The surface covered by this antibody Fv spans helices, strands and a loop of a DUF4258 domain-containing protein from Candidatus Gottesmanbacteria. It is rich in arginine, with acidic and aromatic side chains in between. All structures and binding outcomes here come from computational prediction, and none is measured experimentally.

Target sequence: MRLVFSDHAKRRMNERKISKILVKGVVEAFDYKFLDVLTKHIVFVKSMMFRREKRYIAVSVDEREEEYIVVSVHPIRDRDFSSRIESGRWI

Starting design: VH: QVQLQQSGGGSVKPGGSLKLSCSASGFTVSNKMMSWVRQTPEKRLEWVASMYVLSSSKYPDTVKGRFTISRDTVKNIVYLQMSSLRSEDTAMYYCVRYLPGGSYWGQGTTVTVSS VL: DVLLTQTPLSLPVSLGEQASISCRSSQSLVDDDGITKLEWYLQKPGQSPKLLIYKVSNRASGVPDRFSGSGSGTDFTLKISRVEAEDLGIYYCFQDLSNPDTFGGGTKLEIK

In silico complex, binder last:
Amino acid sequence: MRLVFSDHAKRRMNERKISKILVKGVVEAFDYKFLDVLTKHIVFVKSMMFRREKRYIAVSVDEREEEYIVVSVHPIRDRDFSSRIESGRWI
Amino acid sequence: QVQLQQSGGGSVKPGGSLKLSCSASGFTVSNKMMSWVRQTPEKRLEWVASMYVLSSSKYPDTVKGRFTISRDTVKNIVYLQMSSLRSEDTAMYYCVRYLPGGSYWGQGTTVTVSS
Amino acid sequence: DVLLTQTPLSLPVSLGEQASISCRSSQSLVDDDGITKLEWYLQKPGQSPKLLIYKVSNRASGVPDRFSGSGSGTDFTLKISRVEAEDLGIYYCFQDLSNPDTFGGGTKLEIK
Repeated sequence: MRLVFSDHAKRRMNERKISKILVKGVVEAFDYKFLDVLTKHIVFVKSMMFRREKRYIAVSVDEREEEYIVVSVHPIRDRDFSSRIESGRWI
Repeated sequence: QVQLQQSGGGSVKPGGSLKLSCSASGFTVSNKMMSWVRQTPEKRLEWVASMYVLSSSKYPDTVKGRFTISRDTVKNIVYLQMSSLRSEDTAMYYCVRYLPGGSYWGQGTTVTVSS
Repeated sequence: DVLLTQTPLSLPVSLGEQASISCRSSQSLVDDDGITKLEWYLQKPGQSPKLLIYKVSNRASGVPDRFSGSGSGTDFTLKISRVEAEDLGIYYCFQDLSNPDTFGGGTKLEIK
């Protein structure tokens, strides 16, 4: 599946110094995959070292026929990750 | 109604170990975020452990490698195993269930580490 | 680590007066989604801490409307419009933007 980056995602990745290689790694070797029931995006989550700390990195994509459109990339705090699951937002 | 009932505290010499228990009622601890927070004699609050929905756990550097959070989903108990205890670990330890817009705290368990 | 500095450390008030408590963060508490990760807790004498305010200004369930939170970025304020005896205790701000999660040093609200 080809990755295409939205302008919003590119801007946030540049601000956060998140590479496309890191994003590809999350999508290809994710620990968890969810459906976000509010946005209908697919969310890939991987635990990895980020800025000297083990963090969950969440990559949200909009699925097209031949590609994923990356719509957001961010580290997610463990408390927020738990909240997304407990509320049923991410299934 | 949600309740967190704690036990297992006490006095121990430096280098010793203790295991704190937190018995939950009104919800199941499986697939829930659970935490431990301590309050020092100076009344400072410090986070010391969390176990998350998918059973991963995190600790601050001050206790990492010495403290372990765990749970028994059959008995519905959350534990804090403490080892290599130091005098600075002397505190009231609280078991905490965080919720969006709310929290439930146990009654607290005193741990004293002194010669 | 994120340092939260509370002022004052002790706040004597008369019942019925307004109280105002400050919390300053060493860095912005706004996350990637624009959510500010600042909470306020009250610990009454002999009790466990209880959540008062989350996301800067949202009252937790059962919290009277005389409690209000405000602020942005790094500077936050908790106000009590008319102090009652049940409001006495130690107030803590808290952040969960960055690990480790940290609390402020506390502000003791007490009667003059």

H: marks heavy-chain residues and L: light-chain residues, while unprefixed residues belong to the target. Numbering runs sequentially along each chain. Each variant is built on the best design so far and compared with it.

What does H:L54D, an acid replacing leucine in CDR-H2, do to the starting design? Predicted affinity stays about the same, and the mutation is set aside. Neither version settles into a reliable binding position, so there are no contacts to interpret.

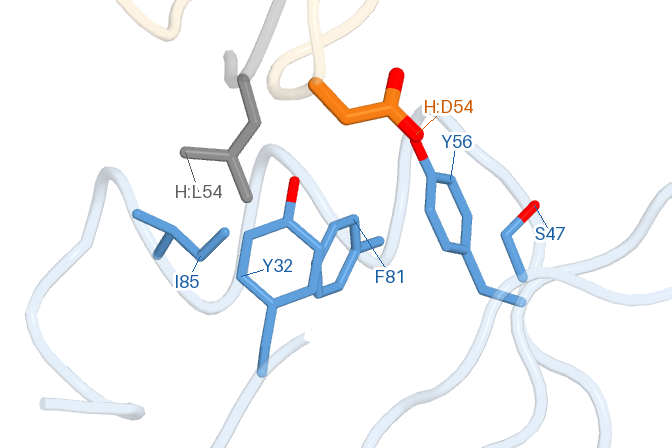
H:L54D is shown near Tyr32, Tyr56 and Phe81, with the old side chain gray, the new one orange and target residues blue. Only one of the repeated predictions is pictured each time, with dashes for its possible hydrogen bonds; the text counts only contacts that most of the models share.

What happens when H:Y52S shrinks a side chain in the same loop? Predicted affinity rises, and this becomes the best design so far. The complex now has a defined arrangement, with H:Ser52 hydrogen-bonding to Tyr56 and resting against it. The tyrosine may have been too bulky to let the loop approach.

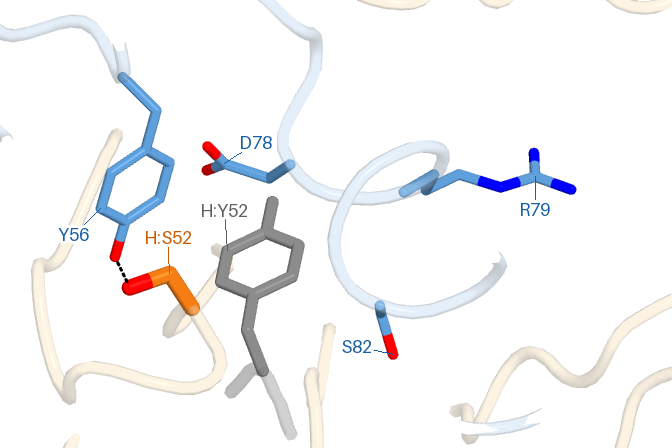
H:Y52S is shown with Tyr56, Asp78, Arg79 and Ser82.

How does an aromatic ring fare in CDR-H1, with H:M33F? It is expected to enhance affinity and is kept. Like the methionine, H:Phe33 lies against Asp78 and Arg79, and H:Val53 gains contact with Ile85. A rigid, flat ring may fit these side chains better than a flexible chain does.

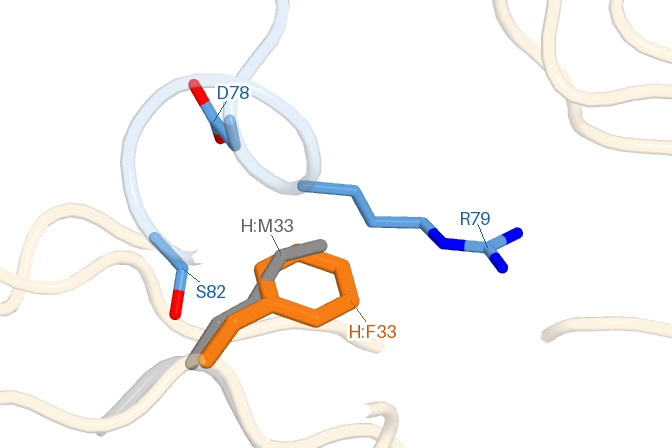
H:M33F is shown with Asp78, Arg79 and Ser82.

What comes of adding an acid to CDR-L3 with L:L97D? Predicted affinity falls, so leucine stays. Both residues only graze Arg77, and the aspartate forms no salt bridge, while H:Val53 loses Ile85. An opposite charge nearby is apparently not enough without a direct pairing.

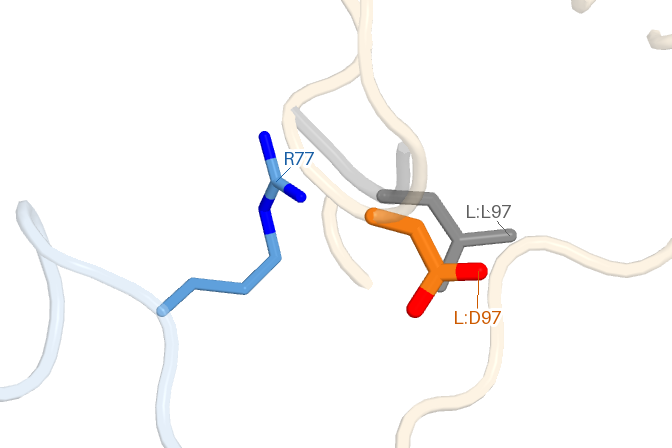
L:L97D is shown with Arg77.

What about changing both chains, with H:S56I + L:N99T? The pair is expected to enhance affinity, and both mutations carry forward. In CDR-H2, H:Ile56 packs against Lys54 and Tyr56, which serine hardly reached. In CDR-L3, L:Thr99 retains the asparagine's hydrogen bond to Arg77 and adds one to Glu53. H:Lys58 also gains a salt bridge with Glu53, though it comes close to the like-charged Arg55. Neither mutation can be credited alone.

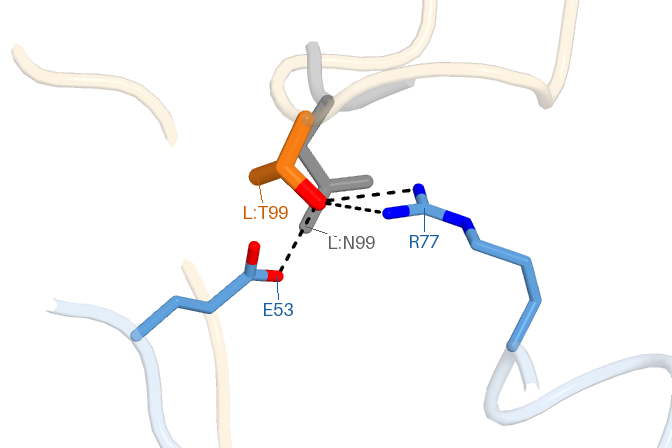
L:N99T is shown with Glu53 and Arg77.

How do two isoleucines in CDR-L3, L:F94I + L:T99I, compare? Predicted affinity falls sharply, and both are dropped. L:Ile99 has no hydroxyl and loses the hydrogen bonds to Glu53 and Arg77. L:Ile94 gives up the phenylalanine's faint contact with Arg79, and H:Lys58 no longer packs against Glu53. The missing hydrogen bonds are a plausible cause, but the two mutations' effects cannot be separated.

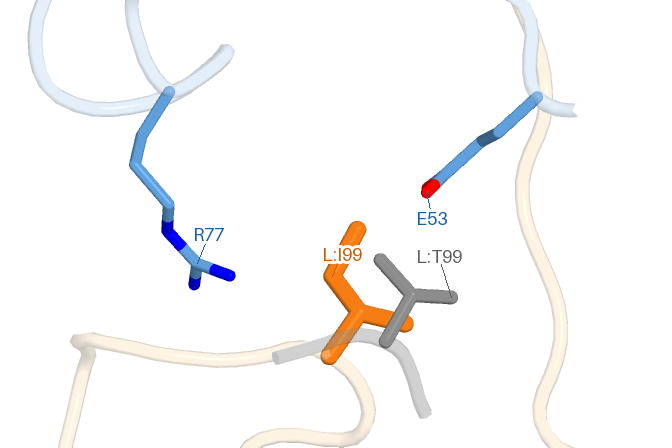
L:T99I is shown with Glu53 and Arg77.

What follows when L:K37F swaps a charge for a ring in CDR-L1? This variant is expected to reduce affinity greatly and is discarded. L:Lys37 forms a salt bridge with Asp80, whereas with phenylalanine the antibody can no longer be placed reliably. That charge pair probably helps anchor the light chain.

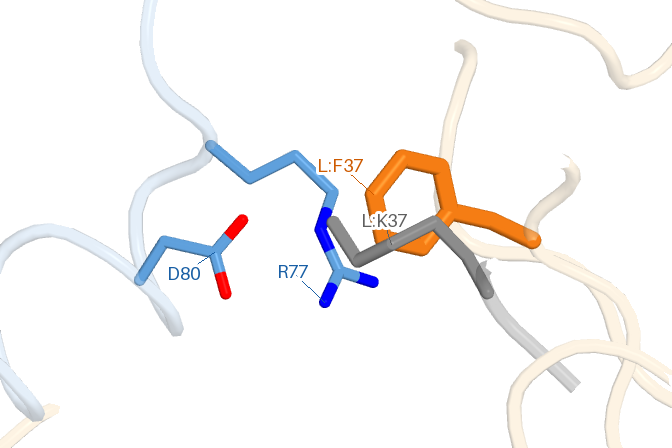
L:K37F is shown with Arg77 and Asp80.

What is the effect of H:Y98P in CDR-H3? Predicted affinity falls, and tyrosine remains. Both residues lie against Arg79, so the contacts do not explain the loss. Proline may constrain the loop, and it offers arginine no aromatic face.

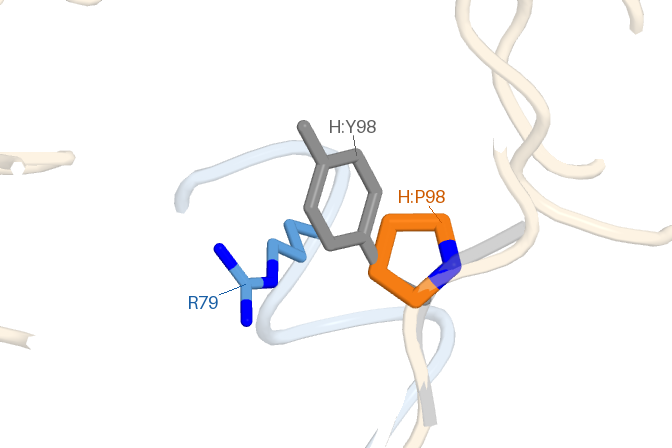
H:Y98P is shown with Arg79.

And a larger ring at that position, H:Y98W? This too is expected to reduce affinity and is not kept. Tryptophan still meets Arg79, leaving the cause unclear. Aromatic character alone does not seem sufficient, so size or shape may matter.

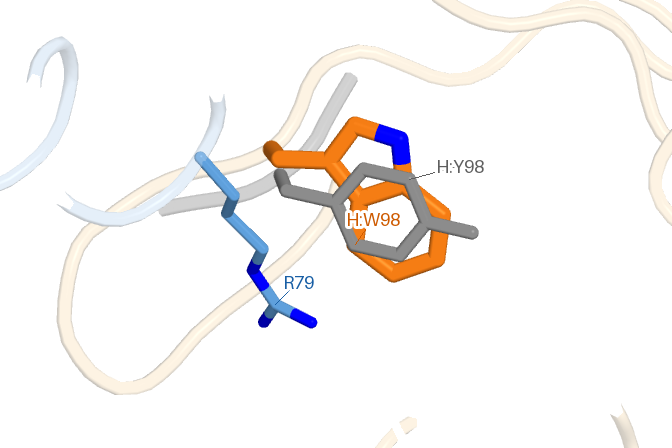
H:Y98W is shown with Arg79.

What does one extra methylene do in CDR-L3, with L:D96E? Predicted affinity falls, so aspartate stays. L:Asp96 forms salt bridges with Arg77 and Arg79. Glutamate keeps the backbone hydrogen bond to Arg77 and the packing against Arg79, but loses both bridges and sits near the negative Asp80. The longer chain seems to carry the charge past its partners.

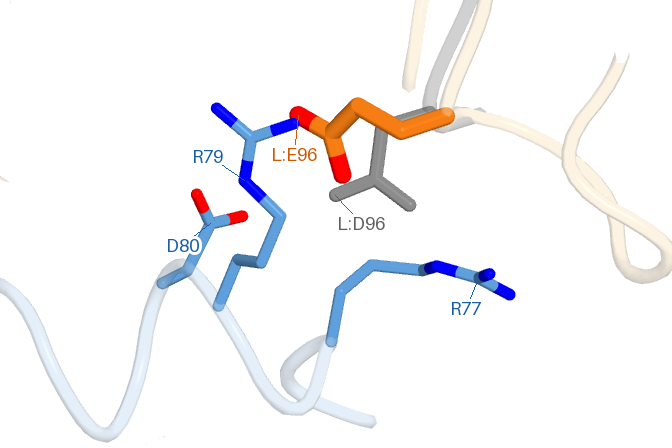
L:D96E is shown with Arg77, Arg79 and Asp80.

How does H:L54D fare on the present background? Predicted affinity rises, giving a new best design so far. Leucine packs against Asp31, Tyr32 and Tyr56, with a backbone hydrogen bond to Tyr56. Aspartate gives up Asp31, keeps the rest and adds hydrogen bonds to both tyrosines. Elsewhere, L:Asp33 gains a hydrogen bond and packing with His74, while H:Val53 loses Ile85. The same mutation was neutral at first, which suggests that it helps only once the loop is seated beside its partners.

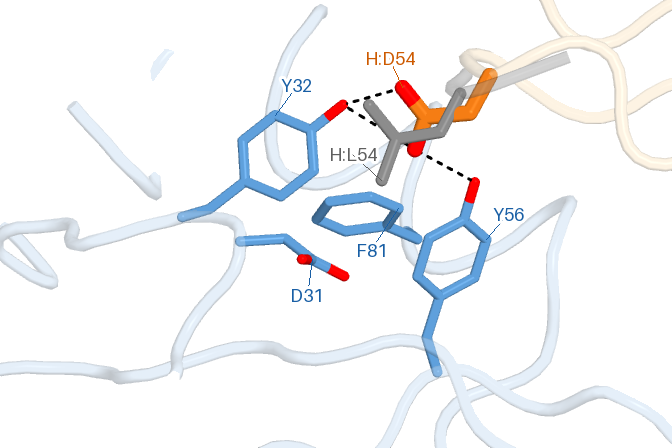
H:L54D is shown with Asp31, Tyr32, Tyr56 and Phe81.

What about enlarging its neighbour with H:V53I? Predicted affinity is essentially unchanged, and valine is retained. Isoleucine keeps the contacts with Phe81 and Ser82 and also reaches Tyr32, but an added contact need not bring a gain.

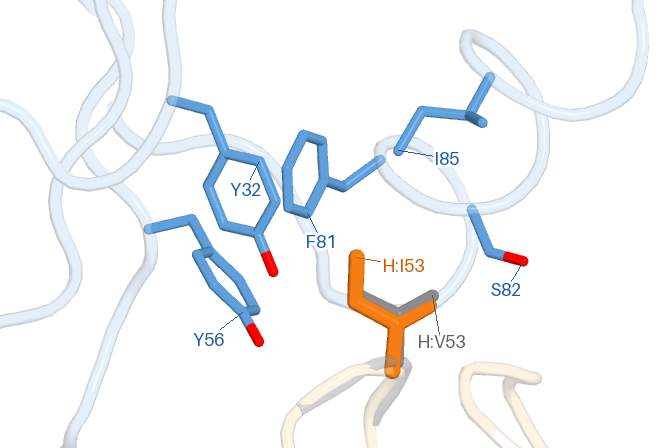
H:V53I is shown with Tyr32, Phe81 and Ser82.

Where does a polar ring in CDR-H3, H:L99H, lead? Predicted affinity holds about level, so leucine stays. Either residue only brushes Glu86. H:Pro100 gains contact with that glutamate as H:Lys32 loses it, perhaps an even trade.

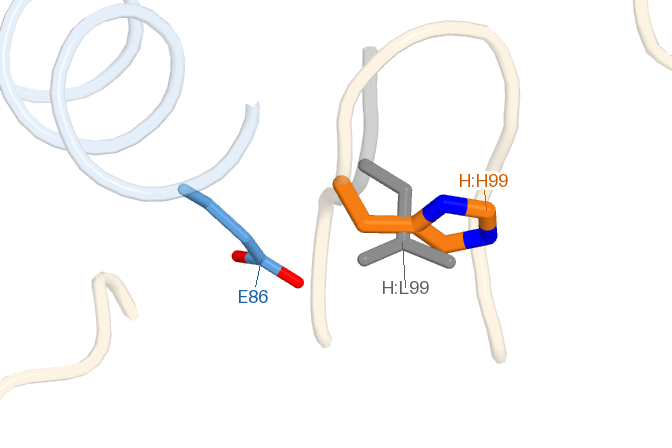
H:L99H is shown with Glu86.

What happens when H:S52E brings another acid into CDR-H2? Predicted affinity falls steeply, and serine remains. Glutamate still touches Tyr56 and Asp78, but loses the hydrogen bond to Tyr56 and puts negative charge beside Asp78. H:Asp54 also loses Tyr32 and H:Lys32 loses Glu86, although L:Asp96 gains packing against Arg79. Repulsion and crowding probably both contribute, consistent with the earlier preference for serine over tyrosine.

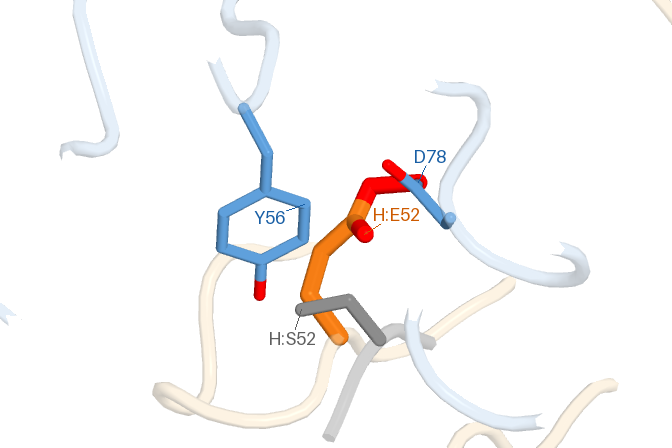
H:S52E is shown with Tyr56 and Asp78.

How does a smaller aromatic ring compare in CDR-H3, with H:Y98H? It is expected to leave affinity about the same and is not adopted. Histidine keeps the packing against Arg79 and adds a hydrogen bond to it. Taken with the proline and tryptophan variants, this suggests that a single aromatic ring suits the site.

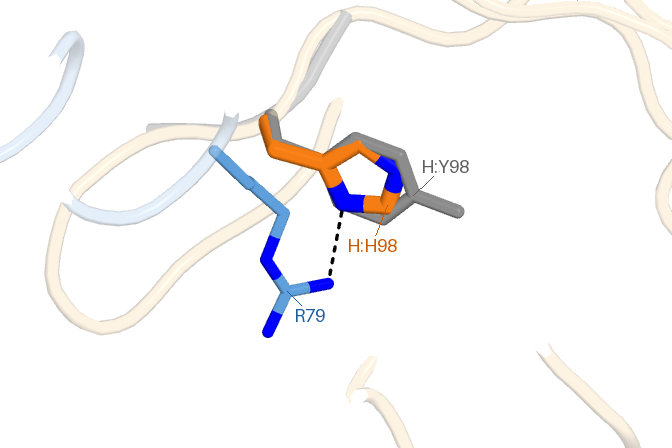
H:Y98H is shown with Arg79.

What does H:D54P do in CDR-H2? It is expected to reduce affinity substantially, so aspartate stays. Proline makes only glancing contact with Tyr32 and Tyr56, and every hydrogen bond from this position disappears. It lacks both a carboxylate and a backbone NH, which likely explains the loss. Other changes do not compensate: H:Val53 gains packing with Tyr32 and a backbone hydrogen bond to Tyr56, L:Asp33 pairs with Arg12, and L:Asp96 is no longer close to Asp80.

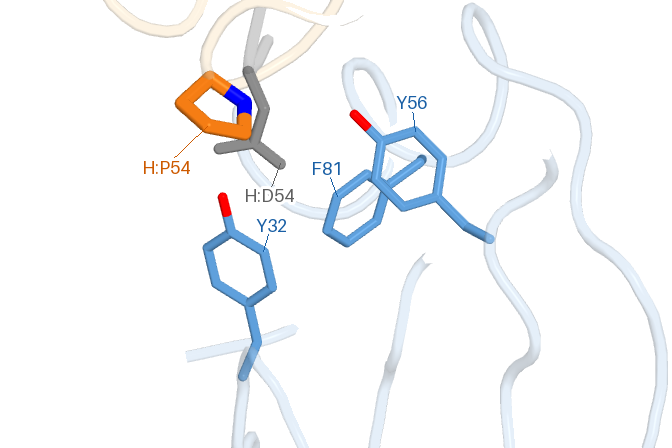
H:D54P is shown with Tyr32, Tyr56 and Phe81.

The best design overall carries H:M33F + H:Y52S + H:L54D + H:S56I + L:N99T. Its predicted affinity is far above that of the starting design, and its interface is modelled with confidence.

Final design: VH: QVQLQQSGGGSVKPGGSLKLSCSASGFTVSNKFMSWVRQTPEKRLEWVASMSVDSISKYPDTVKGRFTISRDTVKNIVYLQMSSLRSEDTAMYYCVRYLPGGSYWGQGTTVTVSS VL: DVLLTQTPLSLPVSLGEQASISCRSSQSLVDDDGITKLEWYLQKPGQSPKLLIYKVSNRASGVPDRFSGSGSGTDFTLKISRVEAEDLGIYYCFQDLSTPDTFGGGTKLEIK

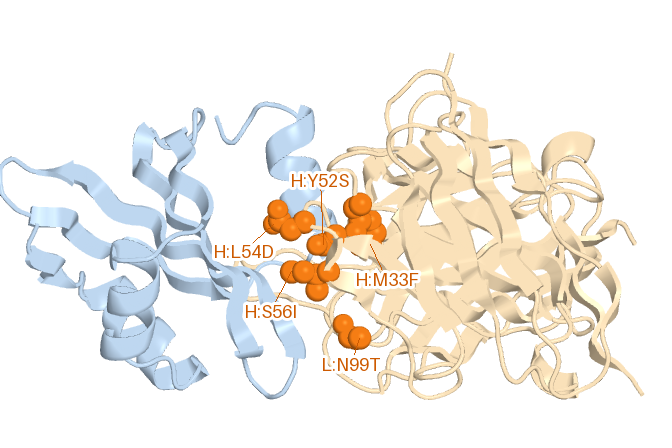
The final complex is shown with the target pale blue, the binder pale orange and side chains that differ from the start as orange spheres.

Around the target's Tyr32 and Tyr56, the predictions favor a small hydrogen-bonding residue at H:52 and aspartate at H:54. Beside them, valine or isoleucine at H:53 covers Phe81 and Ser82. Arg79 is best met by phenylalanine at H:33 and tyrosine or histidine at H:98. Isoleucine at H:56 and threonine at L:99 are favored as a pair, supplying packing against Lys54 and Tyr56 and hydrogen bonds to Glu53 and Arg77.

The predictions also favor well-placed charges, notably lysine at L:37 for Asp80 and the short acid at L:96 for Arg77. Further modelled salt bridges, not varied here, join H:Lys58 to Glu53 and Asp78, H:Arg97 to Glu86, L:Asp32 to Arg16, L:Glu39 to Arg79 and L:Asp101 to Arg77. The computed outcomes argue against bulk or negative charge at H:52, proline at H:54 or H:98, tryptophan at H:98, phenylalanine at L:37, paired isoleucines at L:94 and L:99, and acids that miss their partners, such as glutamate at L:96 or aspartate at L:97.